# Fitting an antibody around a loop phenylalanine

A phenylalanine on a loop was the most distinctive residue of this site, with side chains from both antibody chains gathered around its ring. It belonged to our target, a bacterial co-chaperone DjlA N-terminal domain-containing protein.

Target sequence: MNDFVTNWTKDELKAYIMIFCSHADFNESKAEKAYIKSKIKDLDLQQIHREFDKDNDYQSIQKIRSSLSSLNYNPEELETLITEIKELFMVDGHIDTLEHNLLLGLKHILKDP

Starting antibody Fv: VH: QVQLQESGPGLVKPSETLSLTCTVSGFSVSGYILHWVRQAPGKGLEWLGVIRVFGITLYNTPFTSRLTISVDTSKNQFSLKLSSVTAADTAVYYCARHDGKALEHWGQGTLVTVSS VL: EIVLTQSPDFQSVTPKEKVTITCRASQSVGSYLHWYQQKPDQSPKLLIKHATTLQSGIPSRFSGSGSGTDFTLTINSLEAEDAATYYCQQANSTPLTFGQGTKLEIK

Backbone model:
Amino acid sequence: MNDFVTNWTKDELKAYIMIFCSHADFNESKAEKAYIKSKIKDLDLQQIHREFDKDNDYQSIQKIRSSLSSLNYNPEELETLITEIKELFMVDGHIDTLEHNLLLGLKHILKDP
Amino acid sequence: QVQLQESGPGLVKPSETLSLTCTVSGFSVSGYILHWVRQAPGKGLEWLGVIRVFGITLYNTPFTSRLTISVDTSKNQFSLKLSSVTAADTAVYYCARHDGKALEHWGQGTLVTVSS
Amino acid sequence: EIVLTQSPDFQSVTPKEKVTITCRASQSVGSYLHWYQQKPDQSPKLLIKHATTLQSGIPSRFSGSGSGTDFTLTINSLEAEDAATYYCQQANSTPLTFGQGTKLEIK
Repeated sequence: MNDFVTNWTKDELKAYIMIFCSHADFNESKAEKAYIKSKIKDLDLQQIHREFDKDNDYQSIQKIRSSLSSLNYNPEELETLITEIKELFMVDGHIDTLEHNLLLGLKHILKDP
Repeated sequence: QVQLQESGPGLVKPSETLSLTCTVSGFSVSGYILHWVRQAPGKGLEWLGVIRVFGITLYNTPFTSRLTISVDTSKNQFSLKLSSVTAADTAVYYCARHDGKALEHWGQGTLVTVSS
Repeated sequence: EIVLTQSPDFQSVTPKEKVTITCRASQSVGSYLHWYQQKPDQSPKLLIKHATTLQSGIPSRFSGSGSGTDFTLTINSLEAEDAATYYCQQANSTPLTFGQGTKLEIK
């Protein structure tokens, strides 16, 4: 059995990805937390966050890959997701080198799961 | 079982590069967040830096120009290079694995002395 | 940079006494505060993570409390083997920082 199979909805996957991105330097800011809530309402973000807190980077990437494959994102949905990740990184006014490299790595995974 | 072990020369001359390797077993370096921490004799713990997925590194501010942390997945190792060392860099160096935002697994440490 | 200030720096204590060590952060770290024990010539050992979560294999006489800026490590009924230096460490943001340490000795 593949331990990285999830039963996430698209909103749960998006929440997980945004939490993953917001921890680029180990903790999400208040502005980033507010942005995530604004994009994904009525979701148990605490449960998704608890799952993220237990995962290492390898587990996170594999869960994201597995969920993208099973949820059949079309190209428009992928571009929307990438745009929202960029917006999350810009919440404090600019994107730094660490966030830029994370975005490039994620774009590769999102477009070729 | 998770194990980490530091290795490298115990003596380094001033102005040279300190080079250490952390060899790990029980897990693959490629999937984990891995740290270097040091402790000068009789002093407290000082975080040096971390390496994580996509080769992302974060270094403590005083070390940004001198420190390189890297991973060798084929050898299941990660390493530290600290250039232009002085006596102030004399310390026990620890590698550690990050789990649940804490440093749960530590190597036993290796003393590096910087002396002419 | 988040500065962690521990109190006291040093304490000599009688076995079976309750010991309290505090850690104050210069800004909020939420619950991302960990406690380590380090015995002479040994690596640090994680005792408590996320302010309150006792690690597997650590005696129940150890406990942690607090959130935000003020945190406490408590040792109920101190044992001789608890003689060590204790460090708090925040993982809220980089650079990750440690407190200066609290050395406990047994009378």

Numbering ran sequentially along each chain, without an antibody numbering scheme. The structures were computed, as was whether each change helped or hurt binding, and no experiment checked either.

At the start, that phenylalanine, target Phe26, lay against heavy-chain Ile33, Val50, Leu58 and His98 and light-chain Thr94. Nearby, target Asp57 formed a salt bridge with heavy-chain Arg52. Further along CDR-H2, heavy-chain Phe54 and Ile56 covered a nonpolar helical surface that included target Ile61, Leu98, Leu102 and Ile109. Each variant was built on, and compared with, the working design, meaning the best one up to that point.

## Heavy-chain I33S

Heavy-chain I33S ranked higher and became the working design. The CDR-H1 isoleucine had rested against target Phe26 and Asp57, whereas serine hydrogen-bonded to Asp57, and a small hydroxyl plausibly made a better neighbour for a carboxylate. Elsewhere, heavy-chain Asp99 gained a hydrogen bond to target Asn56 and light-chain Leu96 reached target Phe26, although heavy-chain Val53 lost its backbone bond to target Asp57.

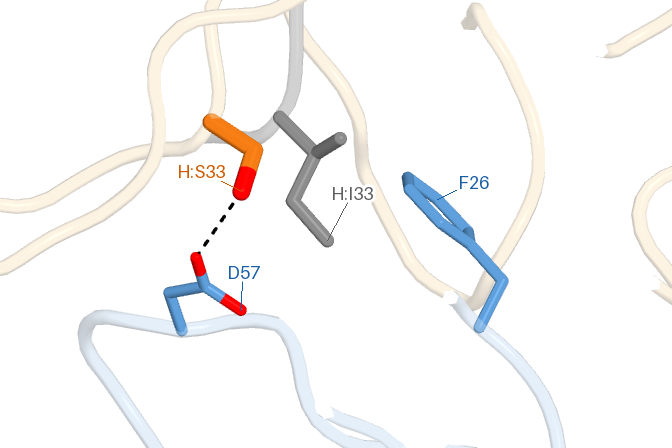
Heavy-chain I33S beside target Phe26 and Asp57, with the old side chain gray, the new one orange and target residues blue. Throughout, dashed lines are the polar contacts of just the one model drawn; only those that persist from model to model count as bonds in the text.

## Heavy-chain G31V + light-chain Y32R

Predicted affinity fell with heavy-chain G31V + light-chain Y32R. Valine kept glycine's backbone hydrogen bond to target Tyr58 and added packing there. Arginine exchanged tyrosine's hydrogen bond and packing with target Asp53 for a salt bridge, and also bonded to target His23. These contacts looked reasonable and did not explain the decline.

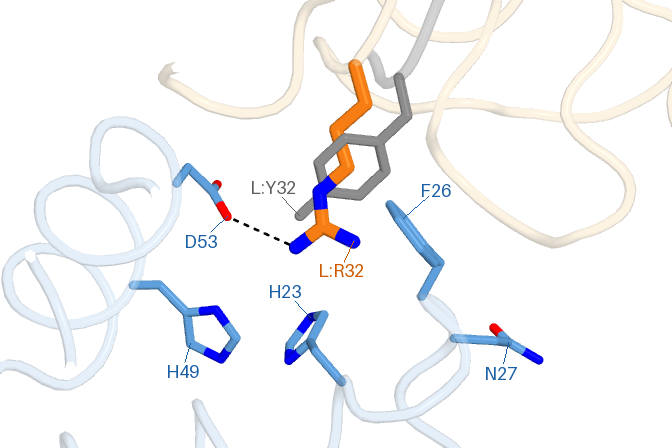
Light-chain Y32R near target His23, His49 and Asp53.

## Heavy-chain S33F + L58V + light-chain A91K

Heavy-chain S33F + L58V + light-chain A91K ranked far worse. The complex could not be modelled reliably, leaving only the old contacts as a guide. Phenylalanine removed the hydroxyl bonded to target Asp57, valine shortened a side chain touching target Asp25, Phe26 and Leu98, and lysine introduced charge near that same Phe26. Any of these could have contributed.

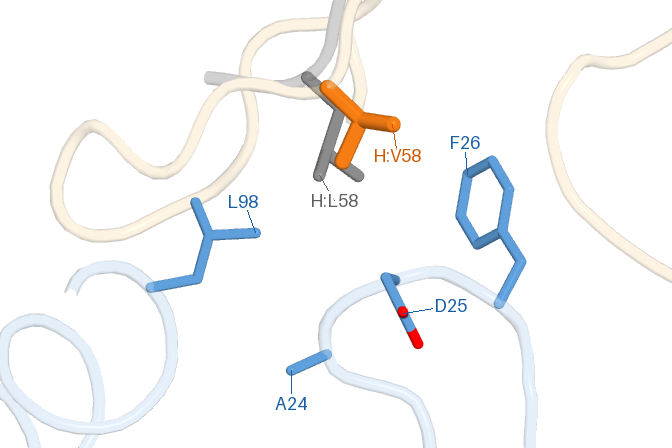
Heavy-chain L58V with target Asp25, Phe26 and Leu98.

## Heavy-chain Y32T

On its own, heavy-chain Y32T was predicted to be harmful. In the working design the tyrosine lay against target Asn56 and Tyr58, while threonine only grazed Tyr58. The short, branched side chain probably could not span the surface that the ring had covered.

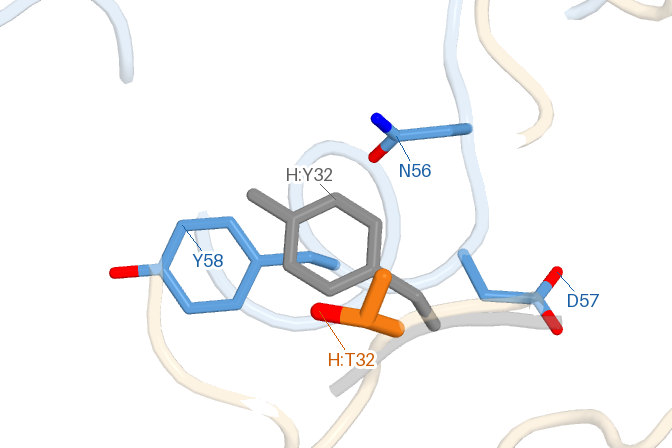
Heavy-chain Y32T beside target Asn56, Asp57 and Tyr58.

## Heavy-chain S33H + K101I

By the model, heavy-chain S33H + K101I was far less likely to bind. No dependable arrangement emerged. Serine had bonded to target Asp57, and the CDR-H3 lysine had leaned on target Phe52. Histidine may have crowded the aspartate, but its effect could not be separated from the loss of lysine.

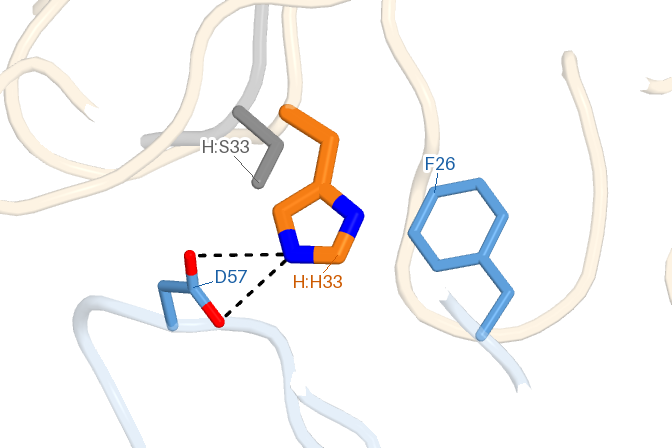
Heavy-chain S33H with target Phe26 and Asp57.

## Heavy-chain S33Q + light-chain Y32H + N92P

Heavy-chain S33Q + light-chain Y32H + N92P ranked far lower. Its placement on the target was uncertain. The substitutions replaced hydrogen-bond partners of target Asp57 and Asp53, and put proline where asparagine had skimmed target Phe26 and Asn27. Proline restricts the backbone, so a distorted CDR-L3 was another possible cause.

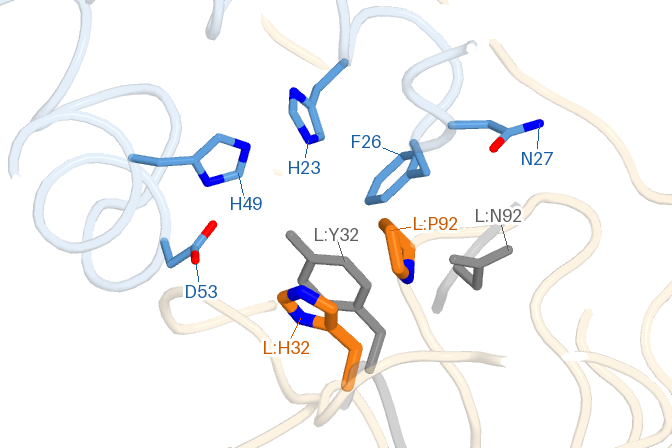
Light-chain Y32H + N92P near target His23, Phe26, Asn27 and Asp53.

## Heavy-chain S33R + L58W + light-chain H50D

Predicted affinity fell sharply with heavy-chain S33R + L58W + light-chain H50D. Without a trustworthy structure, the reasons stayed tentative. Both heavy-chain substitutions added bulk, near target Asp57 and Phe26 respectively. The new light-chain aspartate replaced a histidine at the edge of target Asp53, where like charges might have repelled.

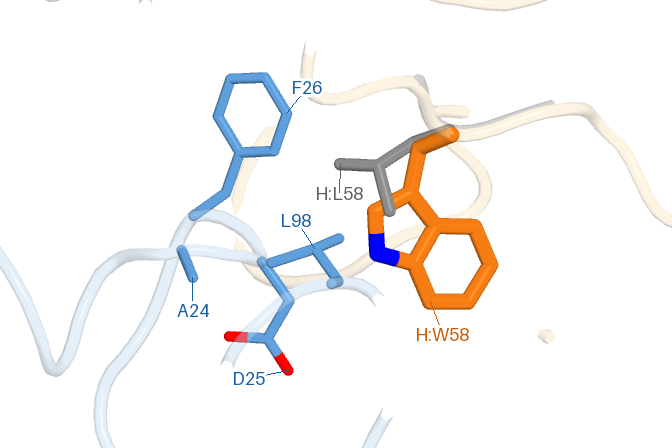
Heavy-chain L58W beside target Asp25, Phe26 and Leu98.

## Heavy-chain L58K + light-chain T94W + L96V

The combination heavy-chain L58K + light-chain T94W + L96V was predicted to be very harmful. The model found no convincing fit. All the replaced residues had touched target Phe26, so simultaneously adding charge, enlarging one neighbour and shrinking another may have spoiled the ring's enclosure.

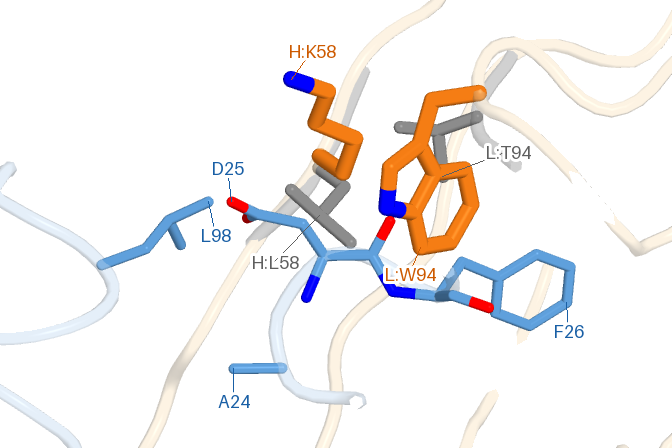
Heavy-chain L58K + light-chain T94W around target Asp25, Phe26 and Leu98.

## Heavy-chain R52F + light-chain S31N

Heavy-chain R52F + light-chain S31N ranked much worse. Its new contacts could not be assigned. Arginine had bonded to the backbone of target His23 and Ala24, touched Phe26 and paired with Asp57, and phenylalanine offered none of that polar chemistry. The light-chain serine had made no consistent contact, leaving the arginine's loss the likelier, though unproven, cause.

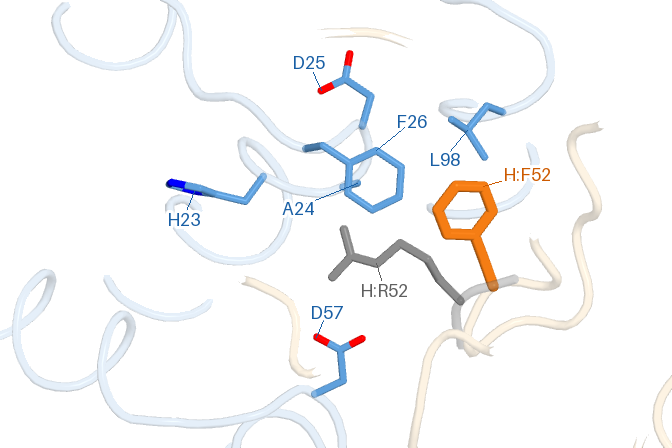
Heavy-chain R52F among target His23, Ala24, Phe26 and Asp57.

## Heavy-chain G31I + F54L

With heavy-chain G31I + F54L, the model judged binding much less likely. It gave no reliable complex. The phenylalanine had covered target Ile61, Leu102, Gly105, Leu106 and Ile109, a patch that leucine perhaps filled poorly. Isoleucine might also have disturbed the backbone bond that glycine made with target Tyr58.

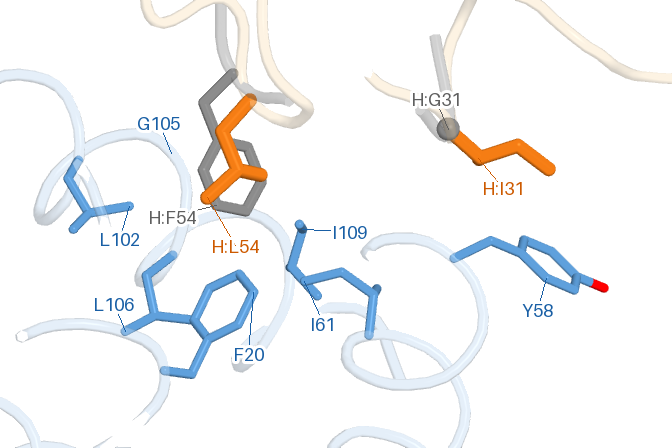
Heavy-chain G31I + F54L with target Tyr58, Ile61, Leu102 and Ile109.

## Heavy-chain Y32L + light-chain A91W + T94Y

The variant heavy-chain Y32L + light-chain A91W + T94Y ranked lower. Leucine gave up the packing against target Asn56 and Tyr58. Tryptophan reached target Phe26, but heavy-chain His98 and light-chain Leu96 lost that ring, and light-chain Tyr94 traded it for a backbone bond to target Asn27. The losses apparently outweighed the gains.

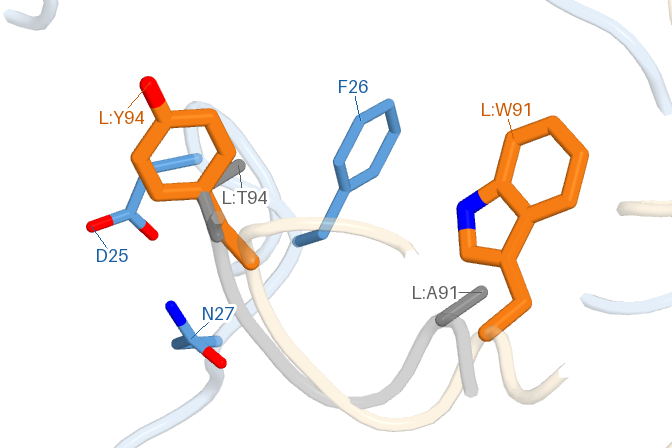
Light-chain A91W + T94Y beside target Asp25, Phe26 and Asn27.

## Heavy-chain V53L + F54P

A large fall in predicted affinity followed heavy-chain V53L + F54P. The antibody could not be placed with confidence. Valine had rested on target Asp57 and phenylalanine on the helical patch. Proline removed the aromatic ring and may have reshaped CDR-H2, though leucine could have shared the blame.

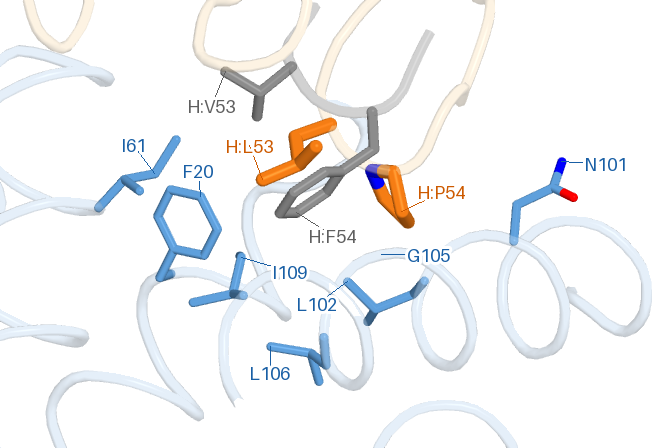
Heavy-chain V53L + F54P near target Ile61, Leu102, Gly105 and Ile109.

## Heavy-chain I56W + light-chain N92S

Heavy-chain I56W + light-chain N92S was predicted to be harmful. Tryptophan retained isoleucine's contact with target Leu98 and reached Ala24 and Asn101, but lost Leu102. The light-chain serine, like the asparagine before it, only brushed target Phe26 and Asn27. A poor fit of the broad indole beside the target's leucines seemed the simpler explanation.

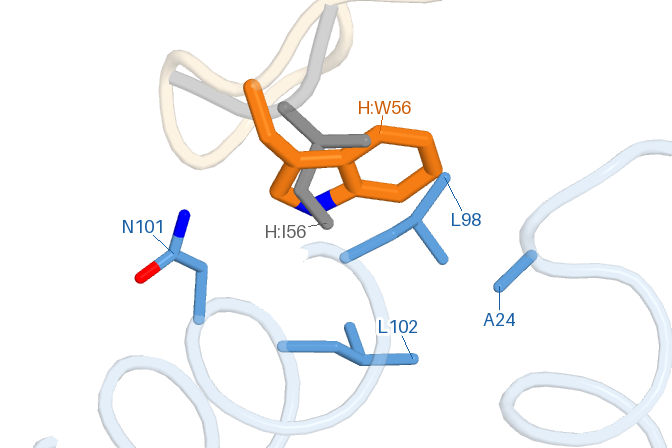
Heavy-chain I56W with target Ala24, Leu98, Asn101 and Leu102.

## Heavy-chain R52K + H98E

Heavy-chain R52K + H98E was predicted to be harmless, ranking about level, and was not carried forward. Lysine touched target Ala24 but lacked arginine's hydrogen bonds and salt bridge. Glutamate kept histidine's packing against target Phe26 while bringing negative charge close to Asp57. Heavy-chain Ser33 gained a backbone bond to that aspartate, yet the contacts did not readily explain such tolerance.

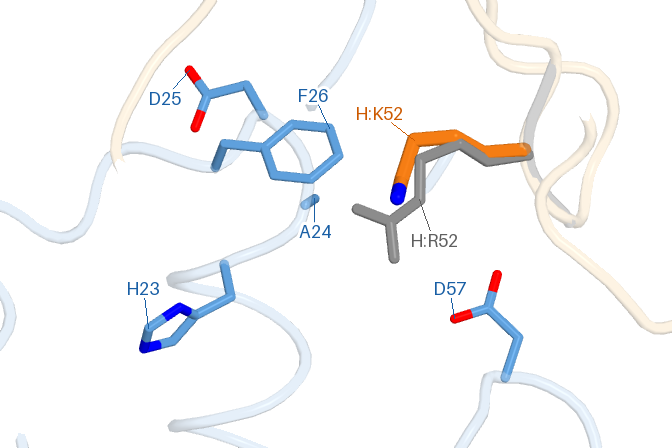
Heavy-chain R52K among target His23, Ala24, Phe26 and Asp57.

## Heavy-chain R52L

The single substitution heavy-chain R52L ranked far lower. Leucine lost the backbone bonds and salt bridge, and scarcely reached target Ala24, Phe26 and Leu98. Extra CDR-H2 packing on the helices did not compensate. Since the lysine variant had held level without those bonds, positive charge near target Asp57 may have mattered more than exact geometry.

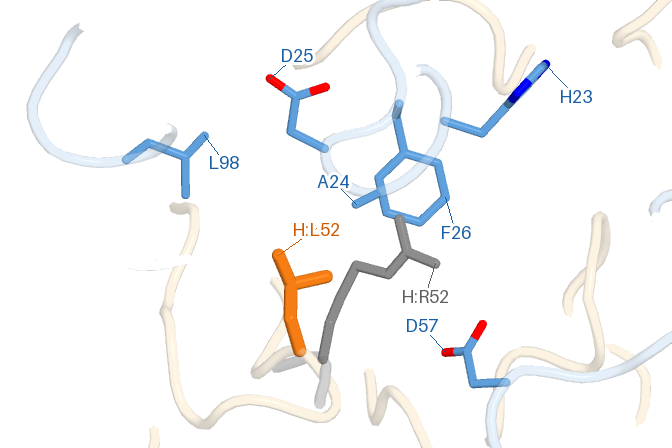
Heavy-chain R52L beside target Ala24, Phe26, Asp57 and Leu98.

## Heavy-chain I56L + H98M + light-chain N92S

Predicted affinity rose greatly with heavy-chain I56L + H98M + light-chain N92S, which became the working design. Leucine kept target Leu98 and Leu102 and added Asn101. Methionine took over histidine's packing against target Phe26, while serine stayed peripheral. Better nonpolar fit was a plausible reason, since leucine branches further from the backbone than isoleucine and methionine can bend around a ring, but no substitution was isolated.

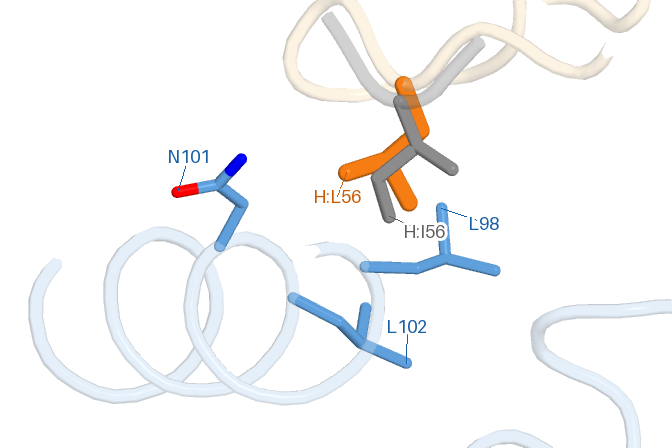
Heavy-chain I56L with target Leu98, Asn101 and Leu102.

## Heavy-chain L56W + D99S + light-chain S92N

Against that working design, heavy-chain L56W + D99S + light-chain S92N ranked far worse. Tryptophan touched target Ala24 and Leu98 but abandoned Asn101 and Leu102, echoing its earlier loss of Leu102. Serine dropped aspartate's hydrogen bond to target Asn56, while the light-chain reversion left its faint contacts unchanged. Both heavy-chain losses may have counted.

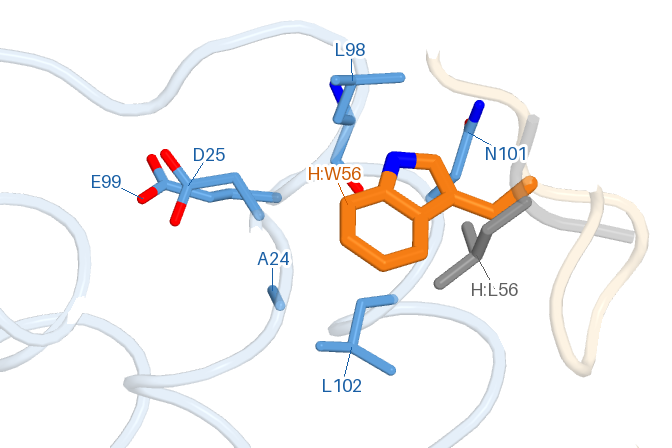
Heavy-chain L56W near target Ala24, Leu98, Asn101 and Leu102.

## Heavy-chain V50F + light-chain A91R

Heavy-chain V50F + light-chain A91R ranked better and was carried forward. Valine and alanine had hardly reached target Phe26, whereas both replacements pressed against it, and arginine also hydrogen-bonded to target His23. Heavy-chain His35 joined the packing around the ring, and heavy-chain Lys101 gained contacts with target Phe52 and Asp53. These gains seemed to outweigh heavy-chain Ser33 losing its bond to target Asp57 and heavy-chain Leu58 leaving target Phe26 and Leu98.

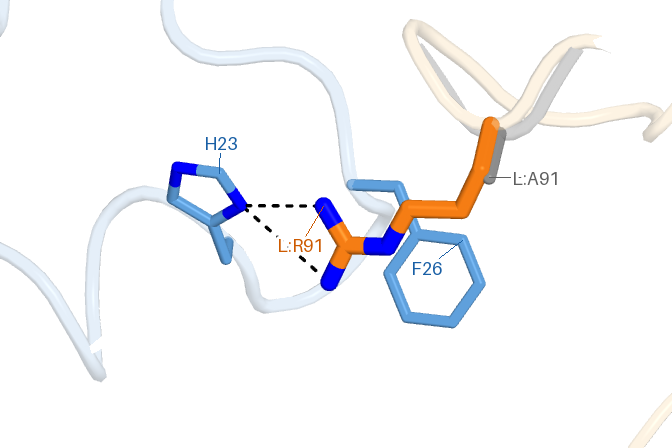
Light-chain A91R beside target His23 and Phe26.

## What the predictions favored

The best design overall carried heavy-chain I33S + V50F + I56L + H98M and light-chain A91R + N92S. It ranked far better than the start, with a confidently predicted interface.

Final sequence: VH: QVQLQESGPGLVKPSETLSLTCTVSGFSVSGYSLHWVRQAPGKGLEWLGFIRVFGLTLYNTPFTSRLTISVDTSKNQFSLKLSSVTAADTAVYYCARMDGKALEHWGQGTLVTVSS VL: EIVLTQSPDFQSVTPKEKVTITCRASQSVGSYLHWYQQKPDQSPKLLIKHATTLQSGIPSRFSGSGSGTDFTLTINSLEAEDAATYYCQQRSSTPLTFGQGTKLEIK

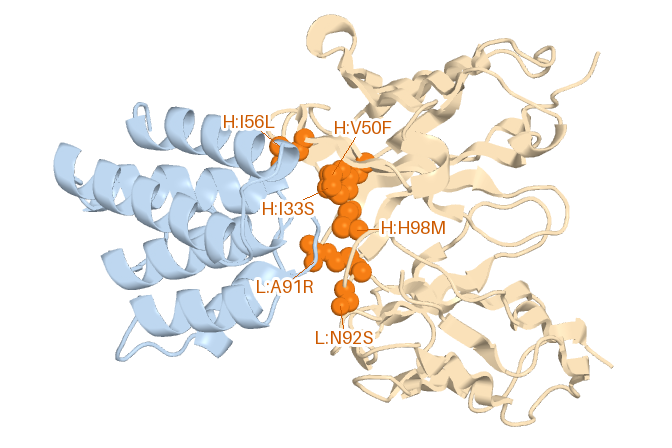
The whole final complex, with the target pale blue, the binder pale orange and side chains differing from the start as orange spheres.

The predictions favored a close enclosure of target Phe26. Its lining included aromatic heavy-chain Phe50, flexible heavy-chain Met98 and long light-chain Arg91, supported by heavy-chain His35 and light-chain Thr94 and Leu96. The new residues arrived in combinations, so their individual worth remained unknown.

Beside target Asp57, the preference was for a small polar residue at heavy-chain position 33 and a positive one at 52. On the helical patch, the best-ranked arrangement paired heavy-chain Phe54 with aliphatic Leu56. Around the rim, it retained heavy-chain Gly31, Tyr32 and Asp99 against target Asn56 and Tyr58, and light-chain Tyr32 against target Asp53.

The clearest things to avoid, each computed alone, were leucine at heavy-chain position 52 and threonine at heavy-chain position 32. Mostly on the evidence of combinations, the predictions also discouraged bulk at heavy-chain position 33, tryptophan at heavy-chain position 56 and removal of the heavy-chain Phe54 ring. Added contacts did not by themselves secure a higher rank, and the favored designs improved the fit around the target's phenylalanine while keeping their hold on its helices.